# Mutating a nanobody against a bacterial transcriptional regulator

The target is a bacterial winged helix-turn-helix transcriptional regulator.

Target sequence: MRSTVLMVDEDRLSETFSALANATRRAILVRLAQGAANVNDLAAPFDLTLPAISKHIKVLERAGLVIRGQRAPVPACALDARRLEEVSTWAEQYRPVWEGRFDRMSDYVQQLQARSNEERKP

Starting nanobody, numbered sequentially along the chain: QVQLVESGGGLVQAGGSLRLSCAASGSISSALFMGWYRQAPGKQREVVATSYLNGETSYADSVKGRFTISRDNDKNTVDLQMNNLKPEDTADYYCRAFWLGSGGRLELYWGQGTQVTVSS

Computed backbone of the complex, before any changes:
């Protein structure tokens, strides 16, 4: 049974967030944003063994953030940004809350500074 | 750091066409996705069309067959060709772009918007 588009599939969203909750995996995505690369090409810049980088790639692939070429001469990993767009869309529903909260915090800081100046008088 | 500037909005009769353009201060060739969103008065902002790094595109059902998103690397713009416009397409149209920054930071930017009004 599949969730509706209005409620964003929780399994898919949770898996994407889980995959992004790792600095190495985010750095791998940055590299893949510059172009596709095979696992060997990815291992060296990160100072990781091939098994270590392959484990990260599997997590990213399961989350839908990376796709792999089916045909060679060399299978390449490429970034698929569709899941990142889903994350950004999910986060956008909270943009009015964030903006409102930030504005109130700015006003509060200004109010505290005004109170500090007035306390010097009394 | 990245600025997105929309242009091409205006008033048009139903059935007409408009081309929106979003100029970016950063290279669009490295944006993971760029897209157009719209918001009619009193409604939620909705995605209209998205262009992904791999060249694929995605469209809202309500605009499929009528709207076309494209990247113009020479002008460093992301354009939205809107054909067969309907009054329901009246909205503020916003450009959105997504880059990965250093350290994997998620960098999401919006333009200020351009108004499209479709009269009957």
């Amino acid at each position: 049974m599949r969730s509706t588009v209005l409620m964003v599939d929780e399994d898919r969203l949770s898996e994407t967030f889980s995959a992004l909750a790792n600095a190495t995996r985010r750095a791998i995505l940055v590299r893949l944003a510059q172009g596709a690369a095979n696992v060997n090409d990815l291992a060296a810049p990160f100072d990781l063994t091939l098994p270590a980088i392959s484990k990260h790639i599997k997590v990213l692939e399961r989350a839908g953030l990376v796709i792999r070429g089916q045909r060679a001469p060399v299978p390449a990993c490429a970034l698929d940004a569709r899941r990142l767009e889903e994350v950004s869309t999910w986060a956008e529903q909270y943009r009015p809350v964030w903006e409102g909260r930030f504005d109130r915090m700015s006003d509060y800081v200004q109010q505290l500074q005004a109170r500090s100046n007035e306390e010097r008088k009394p | 750091q990245v600025q997105l500037v929309e242009s091409g909005g205006g008033l048009v009769q139903a059935g007409g066409s408009l081309r929106l353009s979003c100029a970016a201060s950063g290279s669009i060739s490295s944006a993971l996705f760029m897209g157009w969103y719209r918001q009619a008065p009193g409604k939620q902002r909705e995605v209209v069309a998205t262009s992904y790094l791999n060249g694929e595109t995605s469209y809202a059902d309500s605009v499929k067959g009528r709207f076309t998103i494209s990247r113009d690397n020479d002008k460093n713009t992301v354009d939205l060709q809107m054909n067969n416009l309907k009054p329901e397409d009246t909205a503020d149209y916003y450009c959105r772009a997504f880059w990965l920054g250093s350290g994997g930071r998620l960098e999401l930017y919006w333009g200020q918007g351009t108004q499209v009004t479709v009269s009957s």

All structures and changes in binding described here are computed, and none has been checked by experiment.

## Round 1: Positions 52, 96 and 103

Three nanobody mutations come together: Y to E at position 52, R to S at position 96 and G to Y at position 103. Y52 rests against target A81, R82 and E85, hydrogen-bonding to the last. R96 forms a salt bridge with target E92, while G103 grazes target R26.

Computed binding goes down, and the variant cannot be placed reliably. An acid beside target E85 may be repelled, but any of the mutations could be responsible.

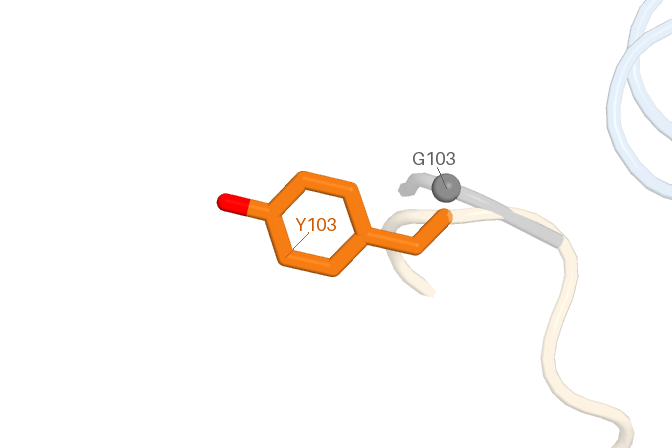
G to Y at position 103, overlaid on the parent's pose, with the old residue gray, the new one orange and no target residues (otherwise blue) near enough to draw. Here and below, any dashes link polar atoms that lie close in one sampled model; the text follows the consensus of the predictions, so the two can differ.

## Round 2: Position 50

T to V at position 50, in CDR2, removes a hydroxyl from a residue that touches and hydrogen-bonds to target E85.

Computed binding is essentially unchanged, so the parent stays. Valine's similar shape may suffice, though an uncertain pose leaves that in doubt.

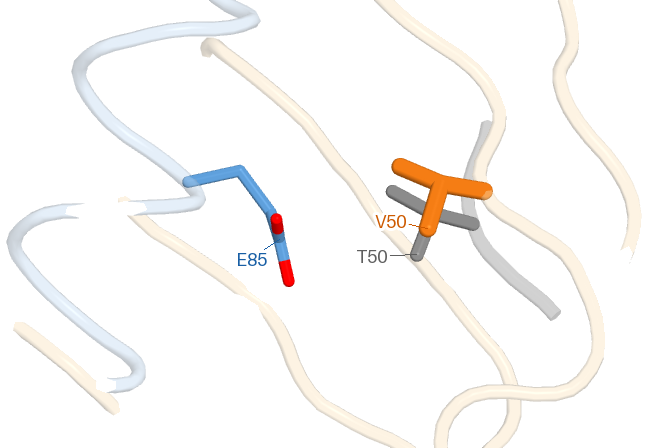
T to V at position 50, with target E85.

## Round 3: Position 33

The mutation is F to K at position 33, in CDR1, where the ring lies against target L84 and E85.

Computed binding goes down, with no dependable pose. Lysine could in principle pair with the glutamate, but the phenyl ring's shape and nonpolar surface probably matter more.

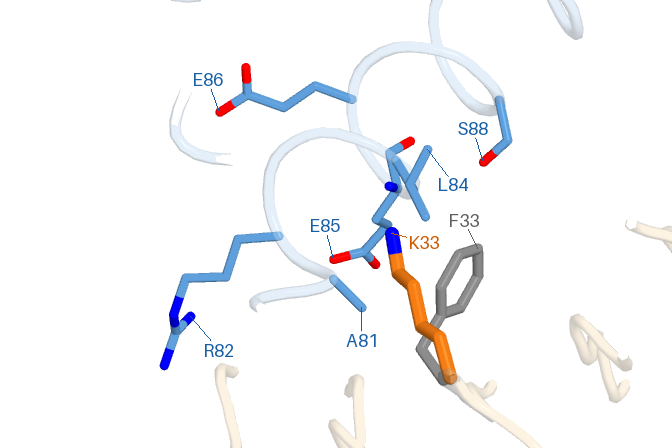
F to K at position 33, overlaid on the parent's pose, with target residues including L84 and E85.

## Round 4: Positions 32, 33 and 96

This round combines L to F at position 32, F to W at position 33 and R to V at position 96. Nanobody L32 contacts target A33 and L79, F33 meets target L84 and E85, and R96 pairs with target E92.

Computed binding falls, and the binding mode is unresolved. Crowding by the larger rings and loss of the salt bridge are both plausible causes.

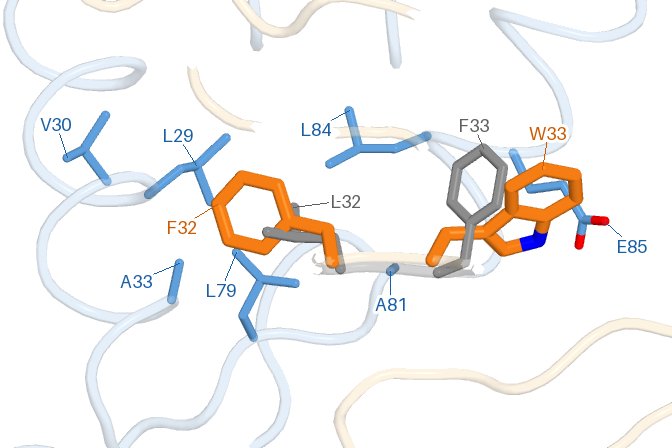
L to F at position 32 and F to W at position 33, overlaid on the parent's pose, with target residues including A33, L79 and L84.

## Round 5: Position 53

L to R at position 53 replaces a CDR2 leucine that only brushes target A33.

Computed binding goes up, making this the new parent. R53 hydrogen-bonds to the backbone of target A33, a bond leucine's side chain cannot make. This seems to outweigh the loss of nanobody R96's salt bridge and W110's hydrogen bond to target E92.

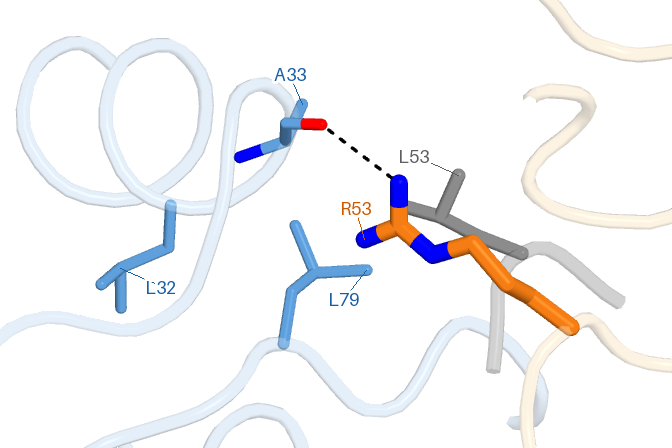
L to R at position 53, with target L32, A33 and L79.

## Round 6: Position 106

Next is L to F at position 106, in CDR3, where leucine touches target V30.

Computed binding rises, and the mutation is kept. F106 reaches target L84 and V87, while nanobody R53 settles against target A33. The larger ring probably covers more of this hydrophobic surface.

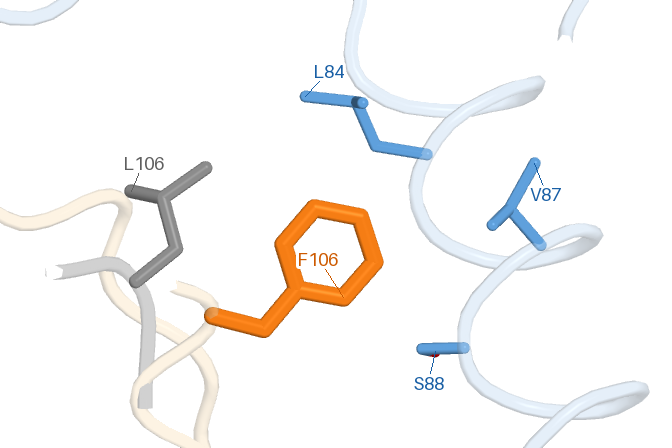
L to F at position 106, with the old nanobody overlaid on the new pose and target L84, V87 and S88.

## Round 7: Position 98

F to W at position 98 enlarges a CDR3 ring that sits against target L84.

Computed binding goes down sharply, and no convincing pose emerges. There may be too little room for tryptophan's double ring.

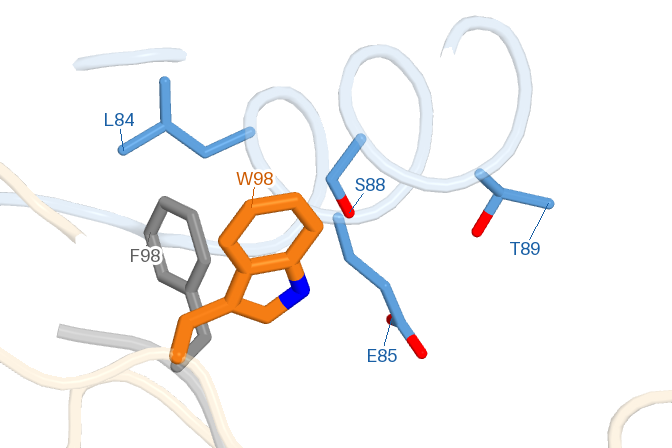
F to W at position 98, overlaid on the parent's pose, with target L84, E85, S88 and T89.

## Round 8: Position 98

F to L at position 98 gives the same contact with target L84 a smaller side chain.

Computed binding goes up, and the variant becomes the parent. L98 still touches target L84, so the contacts alone do not explain the gain. Together with the tryptophan result, it suggests a tight space suited to a compact hydrophobic residue.

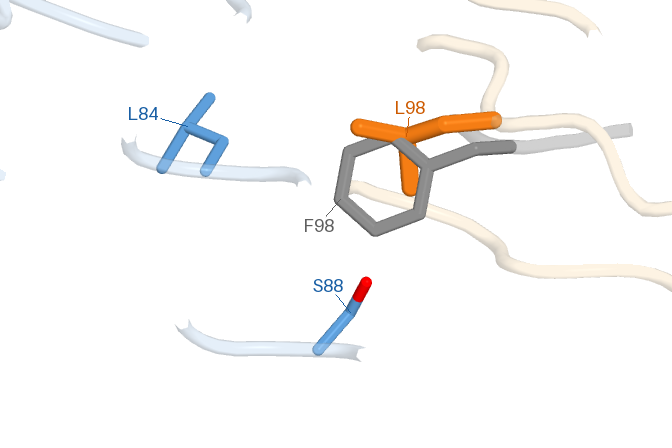
F to L at position 98, with target L84 and S88.

## Round 9: Position 56

E to S at position 56 removes the CDR2 acid that forms a salt bridge with target R82.

Computed binding drops steeply, and the pose is uncertain. In this parent, serine apparently cannot make up for the lost charge pair.

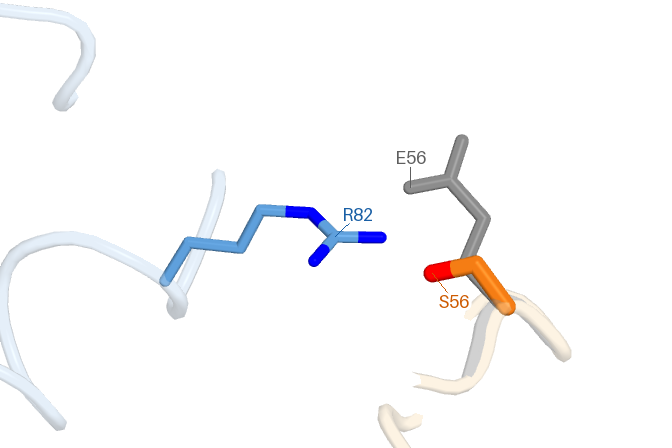
E to S at position 56, overlaid on the parent's pose, with target R82.

## Round 10: Positions 53, 56 and 58

The mutations are R to I at position 53, E to S at position 56 and S to Y at position 58. R53 bonds to the backbone of target A33, E56 pairs with target R82, and S58 skims that arginine.

Computed binding holds about level, and the parent stays. I53 lightly touches target A33 and L79, S56 grazes target R82, and Y58 finds no lasting partner. Nanobody F106 loses contact with target L29. The accompanying mutations appear to offset the cost of S56, though these contacts do not show how.

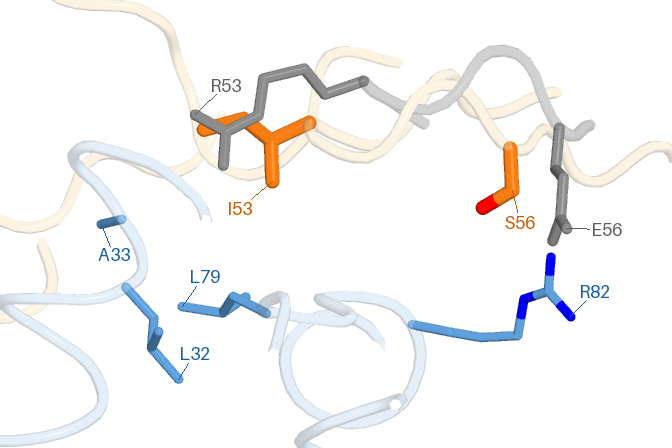
R to I at position 53 and E to S at position 56, with target L32, A33, L79 and R82.

## Round 11: Positions 56, 58 and 100

This variant has E to D at position 56, S to Y at position 58 and L to I at position 100. E56 pairs with target R82, S58 brushes it, and L100 contacts target V30, A33 and Q34.

Computed binding goes up, and all three carry forward. D56 keeps the salt bridge, I100 retains target V30 and A33, and Y58 makes no consistent contact. Nanobody R53 and R96 gain hydrogen bonds to the backbone of target L32 and S88, respectively. The interface may be better seated, but no single mutation can be credited.

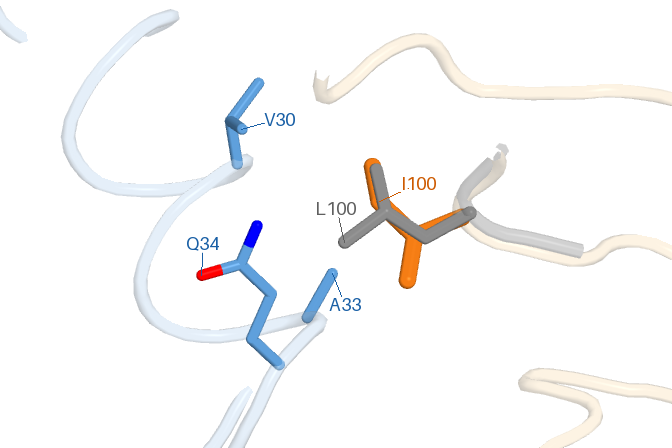
L to I at position 100, with target V30, A33 and Q34.

## Round 12: Positions 32, 33 and 104

L to T at position 32 and F to H at position 33 accompany G to A at position 104. Nanobody L32 lies against target A33 and L79, F33 against target E85, and G104 just reaches target V30.

Computed binding falls a long way, leaving no trustworthy pose. A more polar CDR1 may weaken hydrophobic packing, although the alanine could also restrict the CDR3 backbone.

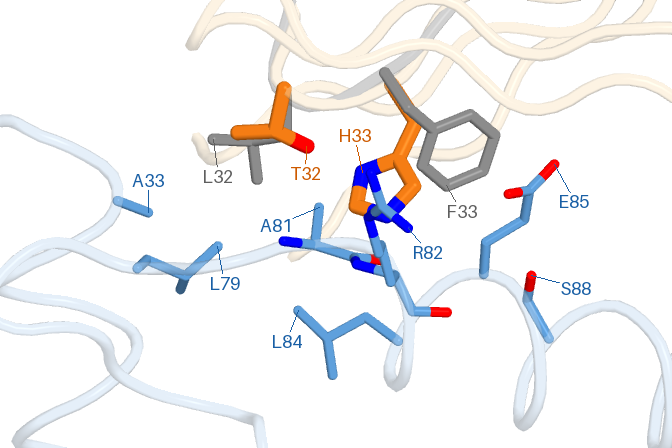
L to T at position 32 and F to H at position 33, overlaid on the parent's pose, with target residues including A33, L79 and E85.

## Round 13: Position 53

R to I at position 53 now comes alone, replacing an arginine that hydrogen-bonds to the backbone of target L32 and A33.

Computed binding goes down. I53 only grazes target A33, nanobody I100 loses that residue, and F106 loses target L29 and A33. In this parent, the arginine seems to help hold neighboring contacts in place.

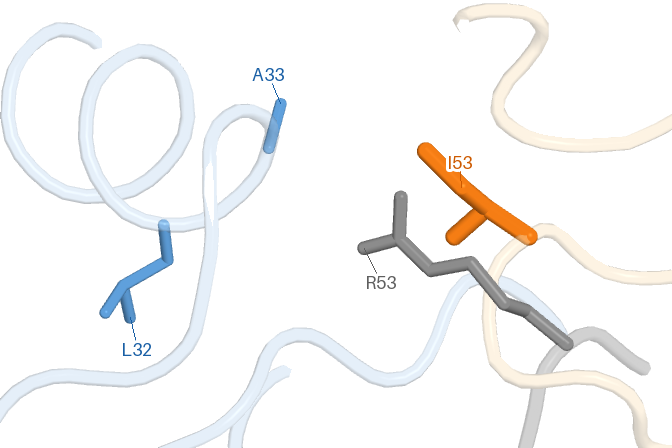
R to I at position 53, with target L32 and A33.

## Round 14: Position 104

G to N at position 104 adds a side chain where CDR3 brushes target V30.

Computed binding hardly moves, and glycine stays. N104 touches target V30 and hydrogen-bonds to target Q34, perhaps gaining no more than it gives up in bonds to water.

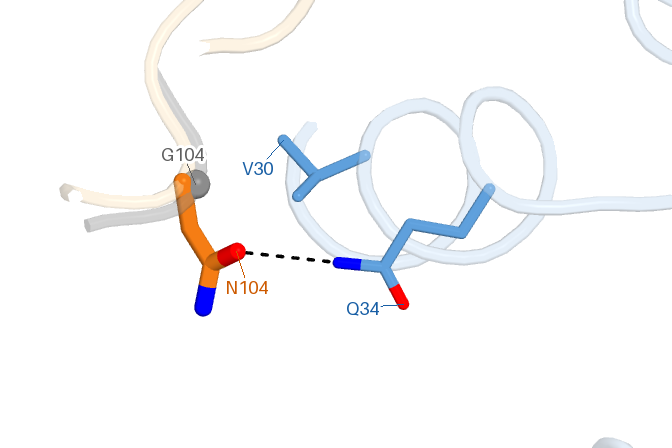
G to N at position 104, with target V30 and Q34.

## Round 15: Positions 53, 56 and 107

This round joins R to I at position 53, D to S at position 56 and E to S at position 107. R53 bonds to the backbone of target L32 and A33, D56 pairs with target R82, and E107 has no stable partner on the target.

Computed binding goes up, giving a new parent with a shifted pose. I53 rests on target A33, S56 and the backbone of nanobody T57 hydrogen-bond to target R82, and S107 remains unengaged. Nanobody I100 trades target A33 for L29, while F106 leaves target L29 and V30 and gains L20. The shift may explain why I53 and S56, each unfavorable alone in earlier parents, are accommodated here.

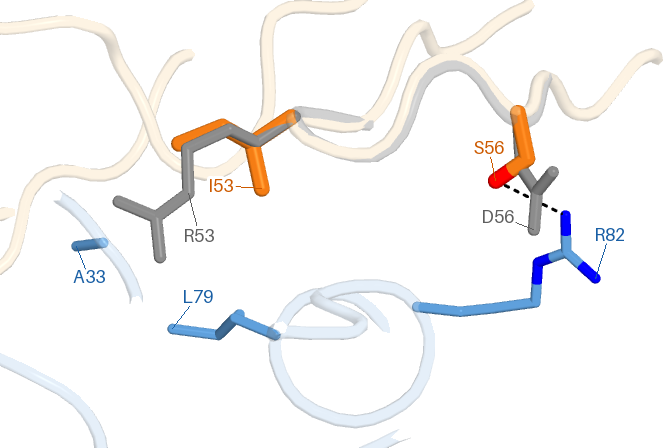
R to I at position 53 and D to S at position 56, with the old nanobody overlaid on the new pose and target A33, L79 and R82.

## Round 16: Positions 50, 96 and 108

The mutations are T to R at position 50, R to N at position 96 and L to D at position 108. T50 hydrogen-bonds to target E85, and R96 to target T89 and the backbone of S88. L108 skims target S88 and E92.

Computed binding goes down heavily, with no reliable placement. R50 may be too bulky, N96 too short or D108 repelled by target E92, and this round cannot separate them.

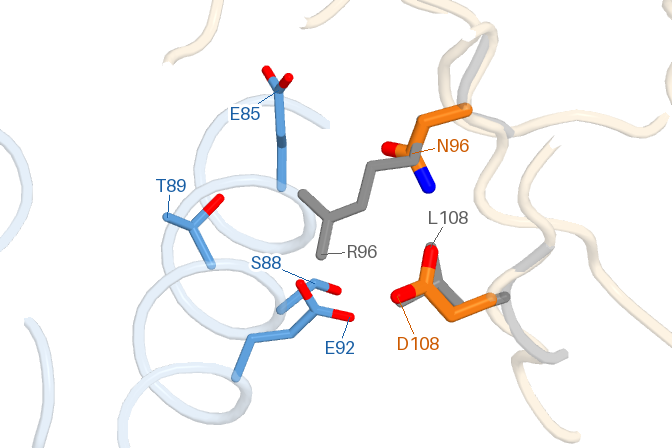
R to N at position 96 and L to D at position 108, overlaid on the parent's pose, with target E85, S88, T89 and E92.

## Round 17: Position 54

N to R at position 54 lengthens a CDR2 residue that lightly touches target I67, L79 and D80.

Computed binding drops sharply. R54 contacts target A78 and L79, but nanobody T57 loses its backbone bond to target R82, and framework R45 comes close to the like-charged target R95. Accommodating the arginine probably disturbs the wider interface.

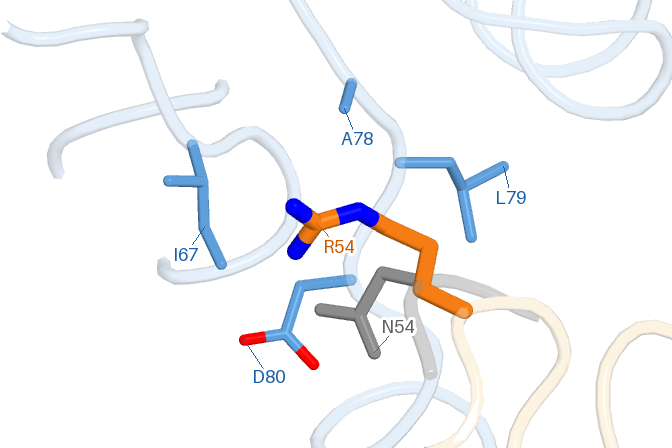
N to R at position 54, with target I67, A78, L79 and D80.

## What the predictions favor

The best design comes from round 15. It carries I53, S56, Y58, L98, I100, F106 and S107, and its computed binding is far above the start's, with a confidently modelled interface.

Final sequence: QVQLVESGGGLVQAGGSLRLSCAASGSISSALFMGWYRQAPGKQREVVATSYINGSTYYADSVKGRFTISRDNDKNTVDLQMNNLKPEDTADYYCRALWIGSGGRFSLYWGQGTQVTVSS

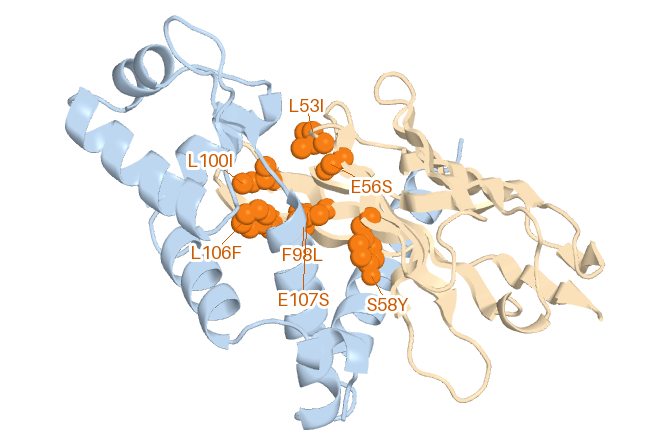
The final complex, with the target pale blue, the nanobody pale orange and side chains that differ from the start as orange spheres.

The predictions favor well-fitted hydrophobic side chains over target L20, L29, V30, A33, L79 and L84. The nanobody supplies L32, I53, I100, an aromatic ring at position 106 and a compact leucine at position 98.

Along the target's helical stretch from A81 to E92, they favor hydrogen-bond partners. Nanobody Y37, T50 and Y52 bond to target E85, with F33 alongside, although T50's hydroxyl may be dispensable. Nanobody R96 engages target S88 and T89, and W110 engages target E92. Target R82 accepts either an acid at position 56 or, in the shifted pose, serine supported by the T57 backbone.

The predictions argue against tryptophan at position 98, arginine at position 54 and lysine at position 33. Every variant replacing nanobody F33 or R96 fares worse, though mostly in combinations. Positions 53 and 56 are best judged with their surroundings, since a mutation that lowers computed binding alone can belong to a combination that raises it.